# Substitutions in an antibody against bacterial glutaredoxin

The starting design is an antibody Fv that sits against a bacterial glutaredoxin, mainly through its second heavy-chain loop, CDR-H2. All structures here are computed rather than measured, so every effect on binding is a prediction.

Target: MITRPIILTAEKLFNTTPIERSEEEQAAIDEQTRSMAMYEFQACPYCVKTRRALKRLNLKIECRDALNNQEYKQELTTKGGKFQVPCLRINDKDQDIWMYESSDIIKYLDQRFGSAVS

Starting design: VH: QVQLQQSGPRLVRPSQTLSLTCAISGDSVNSNLRGWSWIRQSPSRGLEWLGRTLRIITPLNDYAVSVKSRITVNPDTSRNQFTLQLNSVTPEDTALYYCARSQLGSRGYGDYLDYWGQGTLVTVSS VL: QSALTQPASVSGSPGQSITISCTGTSSDTRYDDYISWYQQHPDKAPKVLLYEVSKRPSGVSSRFSGSKSGNTASLTISGLQAEDQADYHCSSSASIFSHVFGGGTKLTVL

This is the structural model for those sequences.
Amino acid sequence: MITRPIILTAEKLFNTTPIERSEEEQAAIDEQTRSMAMYEFQACPYCVKTRRALKRLNLKIECRDALNNQEYKQELTTKGGKFQVPCLRINDKDQDIWMYESSDIIKYLDQRFGSAVS
Amino acid sequence: QVQLQQSGPRLVRPSQTLSLTCAISGDSVNSNLRGWSWIRQSPSRGLEWLGRTLRIITPLNDYAVSVKSRITVNPDTSRNQFTLQLNSVTPEDTALYYCARSQLGSRGYGDYLDYWGQGTLVTVSS
Amino acid sequence: QSALTQPASVSGSPGQSITISCTGTSSDTRYDDYISWYQQHPDKAPKVLLYEVSKRPSGVSSRFSGSKSGNTASLTISGLQAEDQADYHCSSSASIFSHVFGGGTKLTVL
Repeated sequence: MITRPIILTAEKLFNTTPIERSEEEQAAIDEQTRSMAMYEFQACPYCVKTRRALKRLNLKIECRDALNNQEYKQELTTKGGKFQVPCLRINDKDQDIWMYESSDIIKYLDQRFGSAVS
Repeated sequence: QVQLQQSGPRLVRPSQTLSLTCAISGDSVNSNLRGWSWIRQSPSRGLEWLGRTLRIITPLNDYAVSVKSRITVNPDTSRNQFTLQLNSVTPEDTALYYCARSQLGSRGYGDYLDYWGQGTLVTVSS
Repeated sequence: QSALTQPASVSGSPGQSITISCTGTSSDTRYDDYISWYQQHPDKAPKVLLYEVSKRPSGVSSRFSGSKSGNTASLTISGLQAEDQADYHCSSSASIFSHVFGGGTKLTVL
């Protein structure tokens, strides 16, 4: 309990600088991320690391509190297959992709939305 | 019926680039939620996964740490194939090279290699 | 280079059941559900036998079964046949972006 407020405070103090894109490029990315959701606990260190990557990449991915919301907890456990966070859900047509592990999630988002090559 | 047919040279000189091709029939290299991997096999190291291009809506590439500075795996949609390029080879790159399809597991995470090419023995020597 | 340990060889007689183990460290099995097994006959490419610990692809005999306990996955071949003589490789998907193979086990049918 005590560590949760400290973690959240540190996250706010060490904000990353988002990459900048043209309005057209950012709108295209925001369209793609509408089909994504991040299942998380707010104070989990791996979730903090992942949210920092979302901010750095300027991604508007919905964050879903799987600790306090029973519907999200149930979705993560039954449809995703593990009650483990962070987990990125990607809805692609009739398929859901459930990606666990913060390092995998960050690598995927970096490769897909990273600014090294526009 | 998915089939993978490999082609490429059997002898490559040290410091040159090893290039191998894997032609796909019965599937598309551009299929979503499908990966296309290169694996090699030698008596001293056994099976060694080298890298993969995986399409989760867009192409994603991942390479084994041991070769990541020298390797490229490229899909070619027009010819329905994918390639391995391994730069700056040494005799330690001598191996039997396989291509394989990476199929995602039942929950879309993790994979297994369900179809394999026939193998190409590549010797690196002067 | 492999972080998965398999016995170098096992042997059995026709009709017996044999088990091949594949033991990882905790870091090698962090995706516990993503262990696969491959059969490789001499001069042939590997062929997948099992995925996700115990699932069989269509066309693979029910004589092949898999299980996992702790850090050890097991392949069991029941009703051993001469054509089962081959090399057997286990693999773990250490992440969505990587594989690790065991060192392989040579099965001899006596």

H: and L: mark the antibody's heavy and light chains, and unprefixed residues belong to the target. Numbering is sequential along each chain.

H:Ile56, H:Ile57, H:Thr58 and H:Leu60 gather around the helix bearing Tyr108 and Arg112, while H:Asp62 forms a salt bridge with Lys107. CDR-H1 meets Asp92, Gln95 and Ile97, and CDR-H3 touches Gly81 and Tyr100. L:Ile96 rests on Met99, and L:Phe97 on Asp104, Lys107 and Tyr108.

Each round alters the running best, and only predicted improvements carry forward.

## Round 1: H:T58S

Q: H:Thr58 in CDR-H2 rests against Arg112. Does serine improve predicted binding over the starting design?

A: No, it declines. The modelled placement is too uncertain to show why.

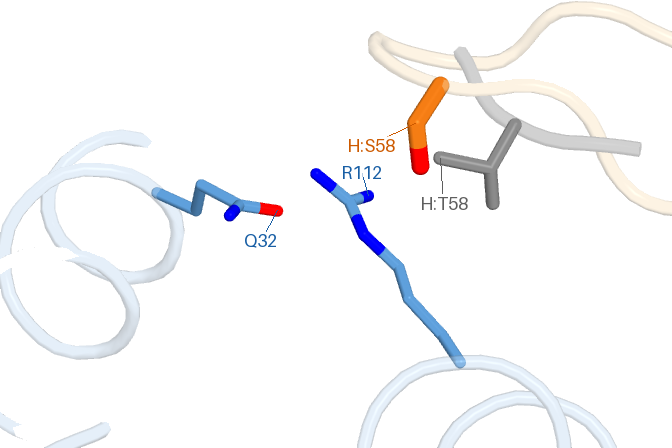
H:T58S near Gln32 and Arg112, with the old side chain gray, the new one orange and target residues blue. Each close-up shows one of several predicted models, with close polar atoms joined by dashes; the text follows the consensus of the predictions, so the two can differ.

## Round 2: H:N61Y

Q: The backbone of H:Asn61 in CDR-H2 hydrogen-bonds to Gln111. Is tyrosine a gain, a loss or a wash?

A: A predicted gain, and it is kept. The backbone bond persists and H:Leu33 loses touch with Gln95, which leaves the benefit unexplained.

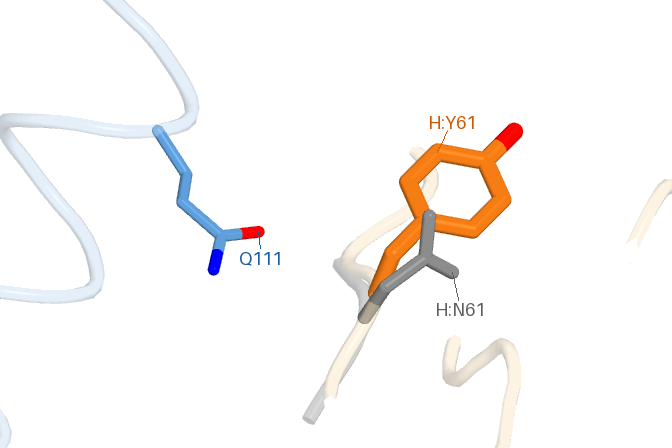
H:N61Y beside Gln111.

## Round 3: H:I56L

Q: H:Ile56 in CDR-H2 touches Ile97 and Tyr108, and its backbone hydrogen-bonds to the latter. Which way does predicted affinity move with leucine?

A: Downward. Leucine touches both residues but loses the bond, and contacts of H:Leu33 with Ile97 and L:Ile96 with Asp104 disappear. Isoleucine's branching near the backbone may fit this site better.

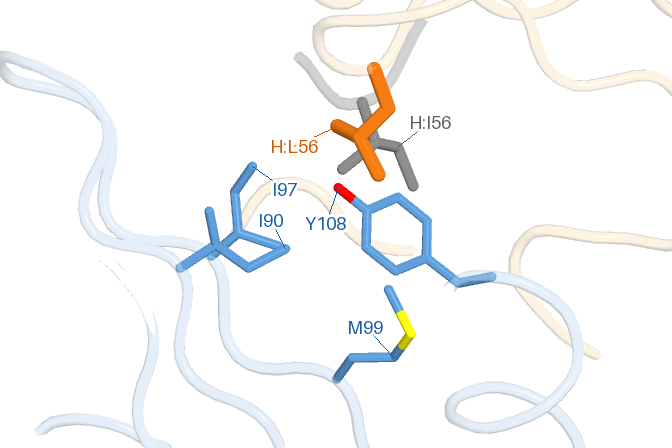
H:I56L among Ile90, Ile97, Met99 and Tyr108.

## Round 4: H:S106Q

Q: H:Ser106 in CDR-H3 has no lasting target contact. Does glutamine improve on the running best?

A: Yes, predicted binding improves greatly, and the substitution carries forward. H:Gln106 forms a backbone-to-backbone hydrogen bond with Trp98, and H:Leu60 gains contact with Gln111. Glutamine may favor a loop shape that pairs with the target's strand.

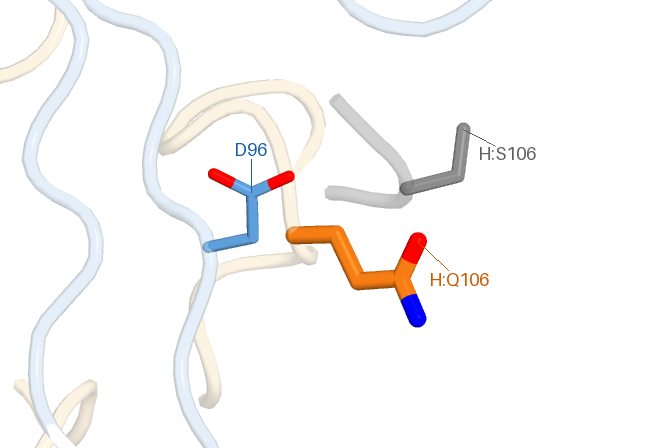
H:S106Q near Asp96, with the old binder overlaid on the new pose.

## Round 5: H:G108L

Q: H:Gly108 in CDR-H3 only grazes Trp98. With leucine: gain, loss or wash?

A: A predicted gain, also kept. Leucine lies against Ile97, Trp98 and Met99 and pairs its backbone with that of Trp98. H:Ile56 reaches Met99, while H:Gln106 and H:Tyr109 bond to the backbones of Asp96 and Gly80, respectively. Covering this hydrophobic stretch probably steadies the loop.

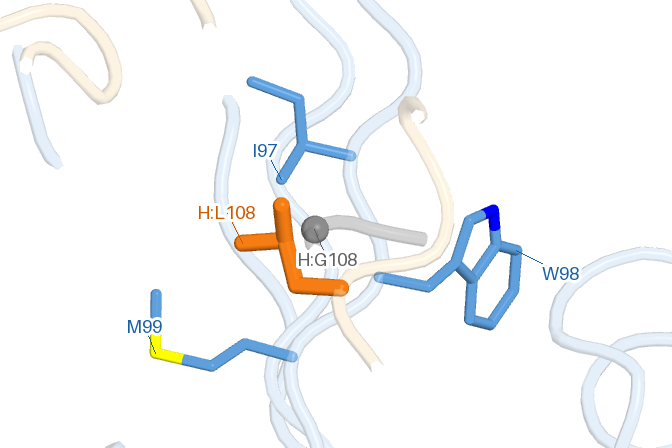
H:G108L with Ile97, Trp98 and Met99.

## Round 6: H:L108Y

Q: H:Leu108 covers Ile97 through Met99 and bonds to the Trp98 backbone. Where does tyrosine send predicted affinity?

A: Sharply downward. Tyrosine merely brushes Trp98, and H:Gln106 loses its hold on Asp96 and Trp98, although H:Leu33 regains Ile97. The ring is probably too bulky to let the loop lie along the strand.

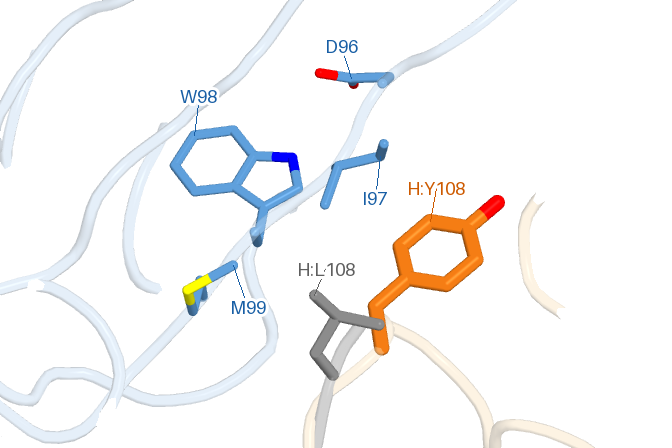
H:L108Y with Asp96, Ile97, Trp98 and Met99.

## Round 7: H:R107K

Q: H:Arg107 in CDR-H3 touches Gly80 and hydrogen-bonds to the backbones of Thr78 and Lys79. Is predicted binding better with lysine?

A: No, it is on a par. Lysine retains only the Gly80 contact, suggesting that arginine's hydrogen bonds add little overall.

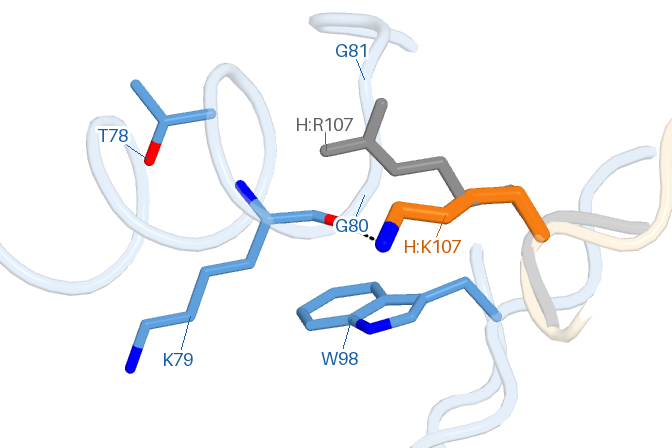
H:R107K near Thr78, Lys79, Gly80, Gly81 and Trp98.

## Round 8: H:I56H

Q: H:Ile56 now nestles against Ile97, Met99 and Tyr108, with its backbone bond intact. Is histidine a gain, a loss or a wash?

A: A large predicted loss. Histidine touches Ile90 and Tyr108 and hydrogen-bonds to Gln95, Tyr108 and Arg112, but the antibody shifts. H:Asn32 loses its bond to Gln95, H:Gln106 its bond to Asp96, and H:Ile57 its contact with Ile97. New polar bonds apparently cannot replace a close hydrophobic fit.

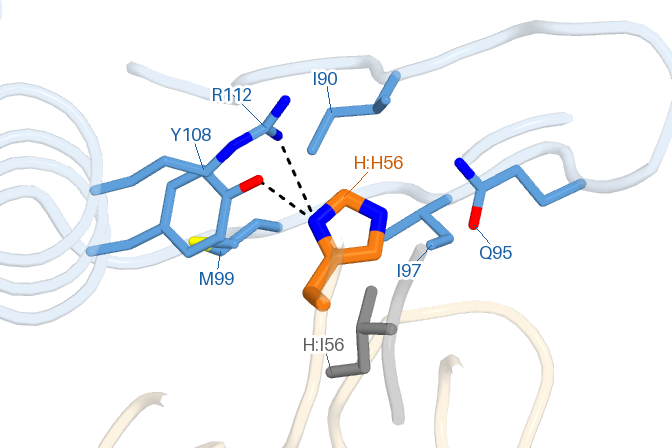
H:I56H among Ile90, Gln95, Ile97, Met99, Tyr108 and Arg112.

## Round 9: H:Y61E

Q: H:Tyr61 bonds to Gln111 through its backbone. Which way does predicted affinity move with glutamate?

A: It stays about level, so tyrosine remains. Glutamate makes the same bond, which needs no side-chain atoms and may explain the tolerance.

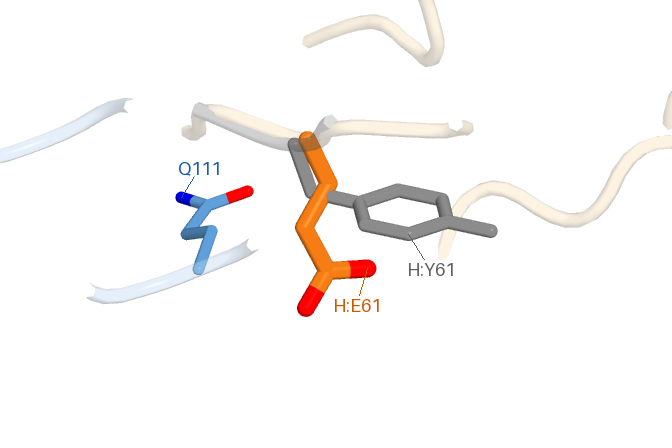
H:Y61E beside Gln111.

## Round 10: H:N32Y

Q: H:Asn32 in CDR-H1 hydrogen-bonds to Gln95. Does tyrosine improve predicted binding?

A: No, it declines steeply. No reliable arrangement of the complex emerges, so crowding of a small polar site is only a possible explanation.

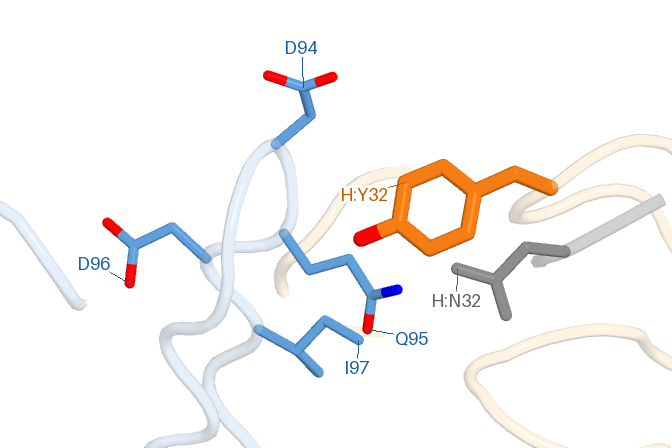
H:N32Y near Asp94, Gln95, Asp96 and Ile97.

## Round 11: H:Y109D

Q: H:Tyr109 in CDR-H3 leans on Lys82 and Tyr100 and bonds to the Gly80 backbone. With aspartate: gain, loss or wash?

A: A predicted wash. Aspartate finds no stable partner, and H:Leu108 loses its backbone bond with Trp98. L:Arg30 may compensate by touching Tyr100 and bonding through its backbone to Glu101.

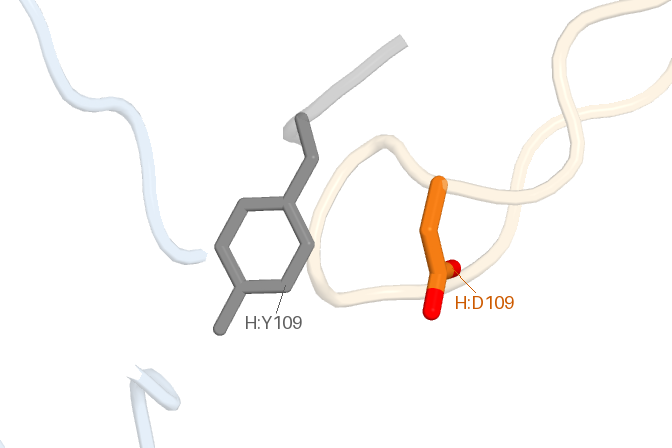
H:Y109D, with the old binder overlaid on the new pose and no target residue near enough to draw.

## Round 12: L:R30H

Q: L:Arg30 in CDR-L1 contacts Glu101 and hydrogen-bonds to Ser103. Where does histidine take predicted affinity?

A: Essentially nowhere. Histidine keeps the Glu101 contact without the Ser103 bond, which therefore seems dispensable.

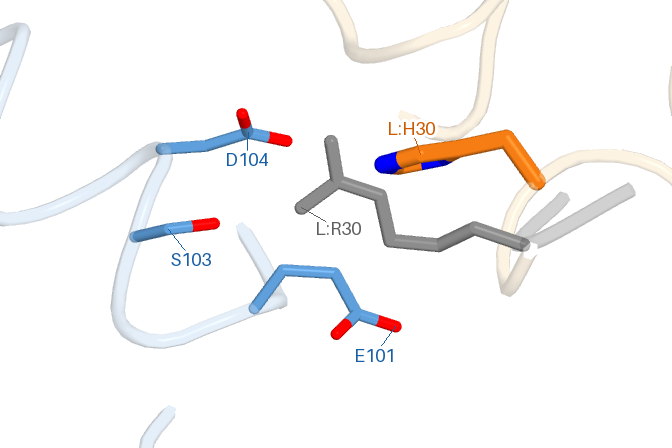
L:R30H near Glu101, Ser103 and Asp104.

## Round 13: L:Y31K

Q: L:Tyr31 in CDR-L1 touches Glu101 and hydrogen-bonds to Asp104. Does lysine improve on the running best?

A: No, predicted binding declines. Lysine forms a salt bridge with Glu101 but gives up Asp104. H:Gln106 loses its close fit against Asp96 and its Trp98 bond, H:Arg107 trades a bond to Thr78 for one to Gly80, and H:Leu33 regains Ile97. The losses seem to outweigh the new charge pair.

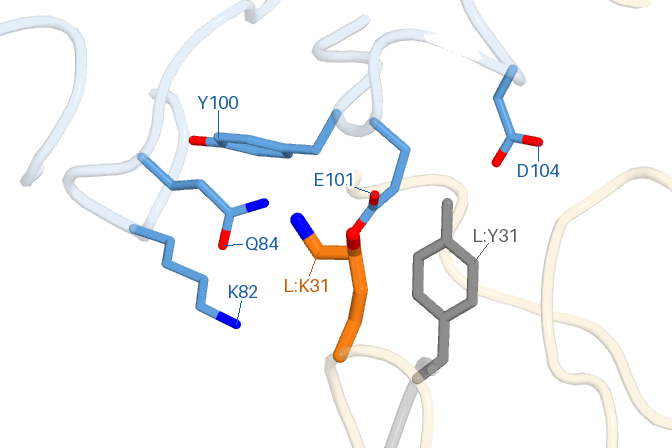
L:Y31K with Lys82, Gln84, Tyr100, Glu101 and Asp104.

## Round 14: H:R107I

Q: H:Arg107 meets Gly80 and the backbones of Thr78 and Lys79. Is isoleucine a gain, a loss or a wash?

A: A wash, by prediction. Isoleucine rests on Gly80 and Trp98, and L:Arg30 gains a salt bridge with Asp104. These may offset the loss of arginine's bonds, the bond from H:Tyr109 to Gly80, and the contacts of L:Tyr31.

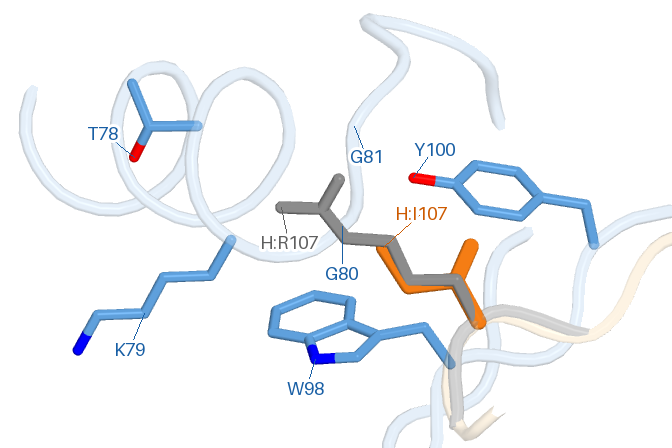
H:R107I near Thr78 through Gly81, Trp98 and Tyr100.

## Round 15: H:R107G

Q: H:Arg107 still engages Thr78, Lys79 and Gly80. Which way does predicted affinity move with glycine?

A: Far downward. Glycine hardly reaches Trp98, and H:Gln106 lets go of Asp96 and Trp98. Since lysine and isoleucine are tolerated, the loop probably needs a side chain here to fill space or limit its flexibility.

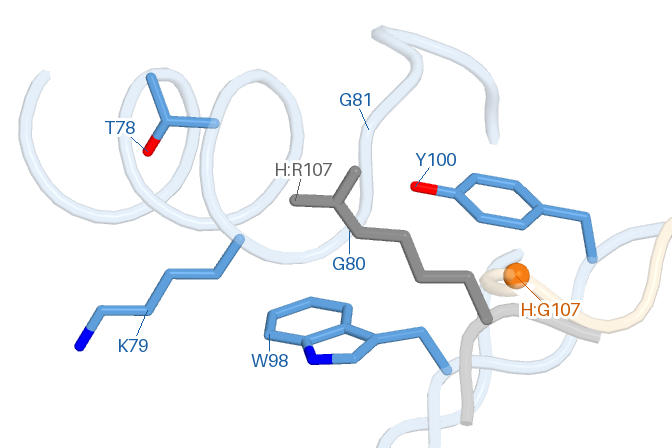
H:R107G near Thr78 through Gly81, Trp98 and Tyr100.

## Round 16: H:L108R

Q: H:Leu108 lies along Ile97, Trp98 and Met99. Is predicted binding better with arginine?

A: No, it is much worse. Arginine loses the strand contacts and sits near the likewise positive Lys82. H:Asn32, H:Ile56 and H:Ile57 lose Gln95, Met99 and Ile97, respectively, though H:Leu33 picks up Gln95 and Ile97. Lost hydrophobic contact and charge repulsion probably both contribute.

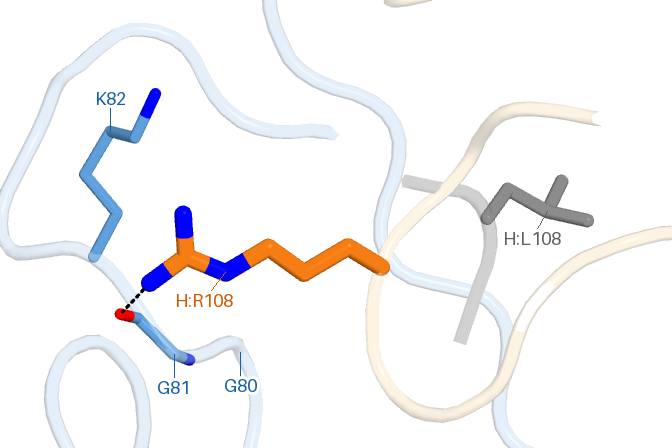
H:L108R near Gly80, Gly81 and Lys82, with the old binder overlaid on the new pose.

## The overall best: H:N61Y/S106Q/G108L

This design is predicted to bind far better than the start, and its interface is modelled with confidence.

Final design: VH: QVQLQQSGPRLVRPSQTLSLTCAISGDSVNSNLRGWSWIRQSPSRGLEWLGRTLRIITPLYDYAVSVKSRITVNPDTSRNQFTLQLNSVTPEDTALYYCARSQLGQRLYGDYLDYWGQGTLVTVSS VL: QSALTQPASVSGSPGQSITISCTGTSSDTRYDDYISWYQQHPDKAPKVLLYEVSKRPSGVSSRFSGSKSGNTASLTISGLQAEDQADYHCSSSASIFSHVFGGGTKLTVL

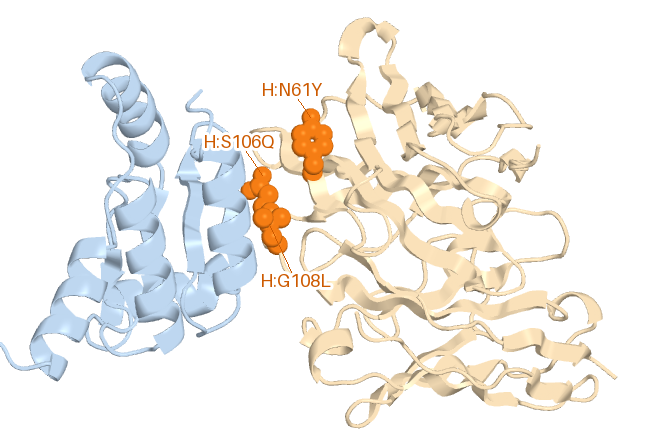
The whole final complex, with the target pale blue, the binder pale orange and the side chains of H:N61Y/S106Q/G108L as orange spheres.

## What this target wants from a binder

The predictions favor a CDR-H3 that pairs with the target's backbone at Trp98, with glutamine at H:106 and a medium-sized hydrophobic side chain, leucine, at H:108. Between them, H:107 accepts arginine, lysine or isoleucine. H:Ile56 spans the strand and Tyr108, while H:Asn32 and L:Tyr31 supply hydrogen bonds to Gln95 and Asp104. Threonine is preferred to serine at H:58, and tyrosine to asparagine at H:61, where glutamate does about as well as tyrosine.

H:Ile57, H:Leu60, H:Asp62, L:Ile96 and L:Phe97 also line the interface, though their preferences are untested. H:109 and L:30 each tolerate the replacement tried.

The predictions argue against tyrosine or arginine at H:108, glycine at H:107, leucine or histidine at H:56, tyrosine at H:32 and lysine at L:31. An added hydrogen bond or salt bridge is unlikely to help if it loosens the fit along the target's strand.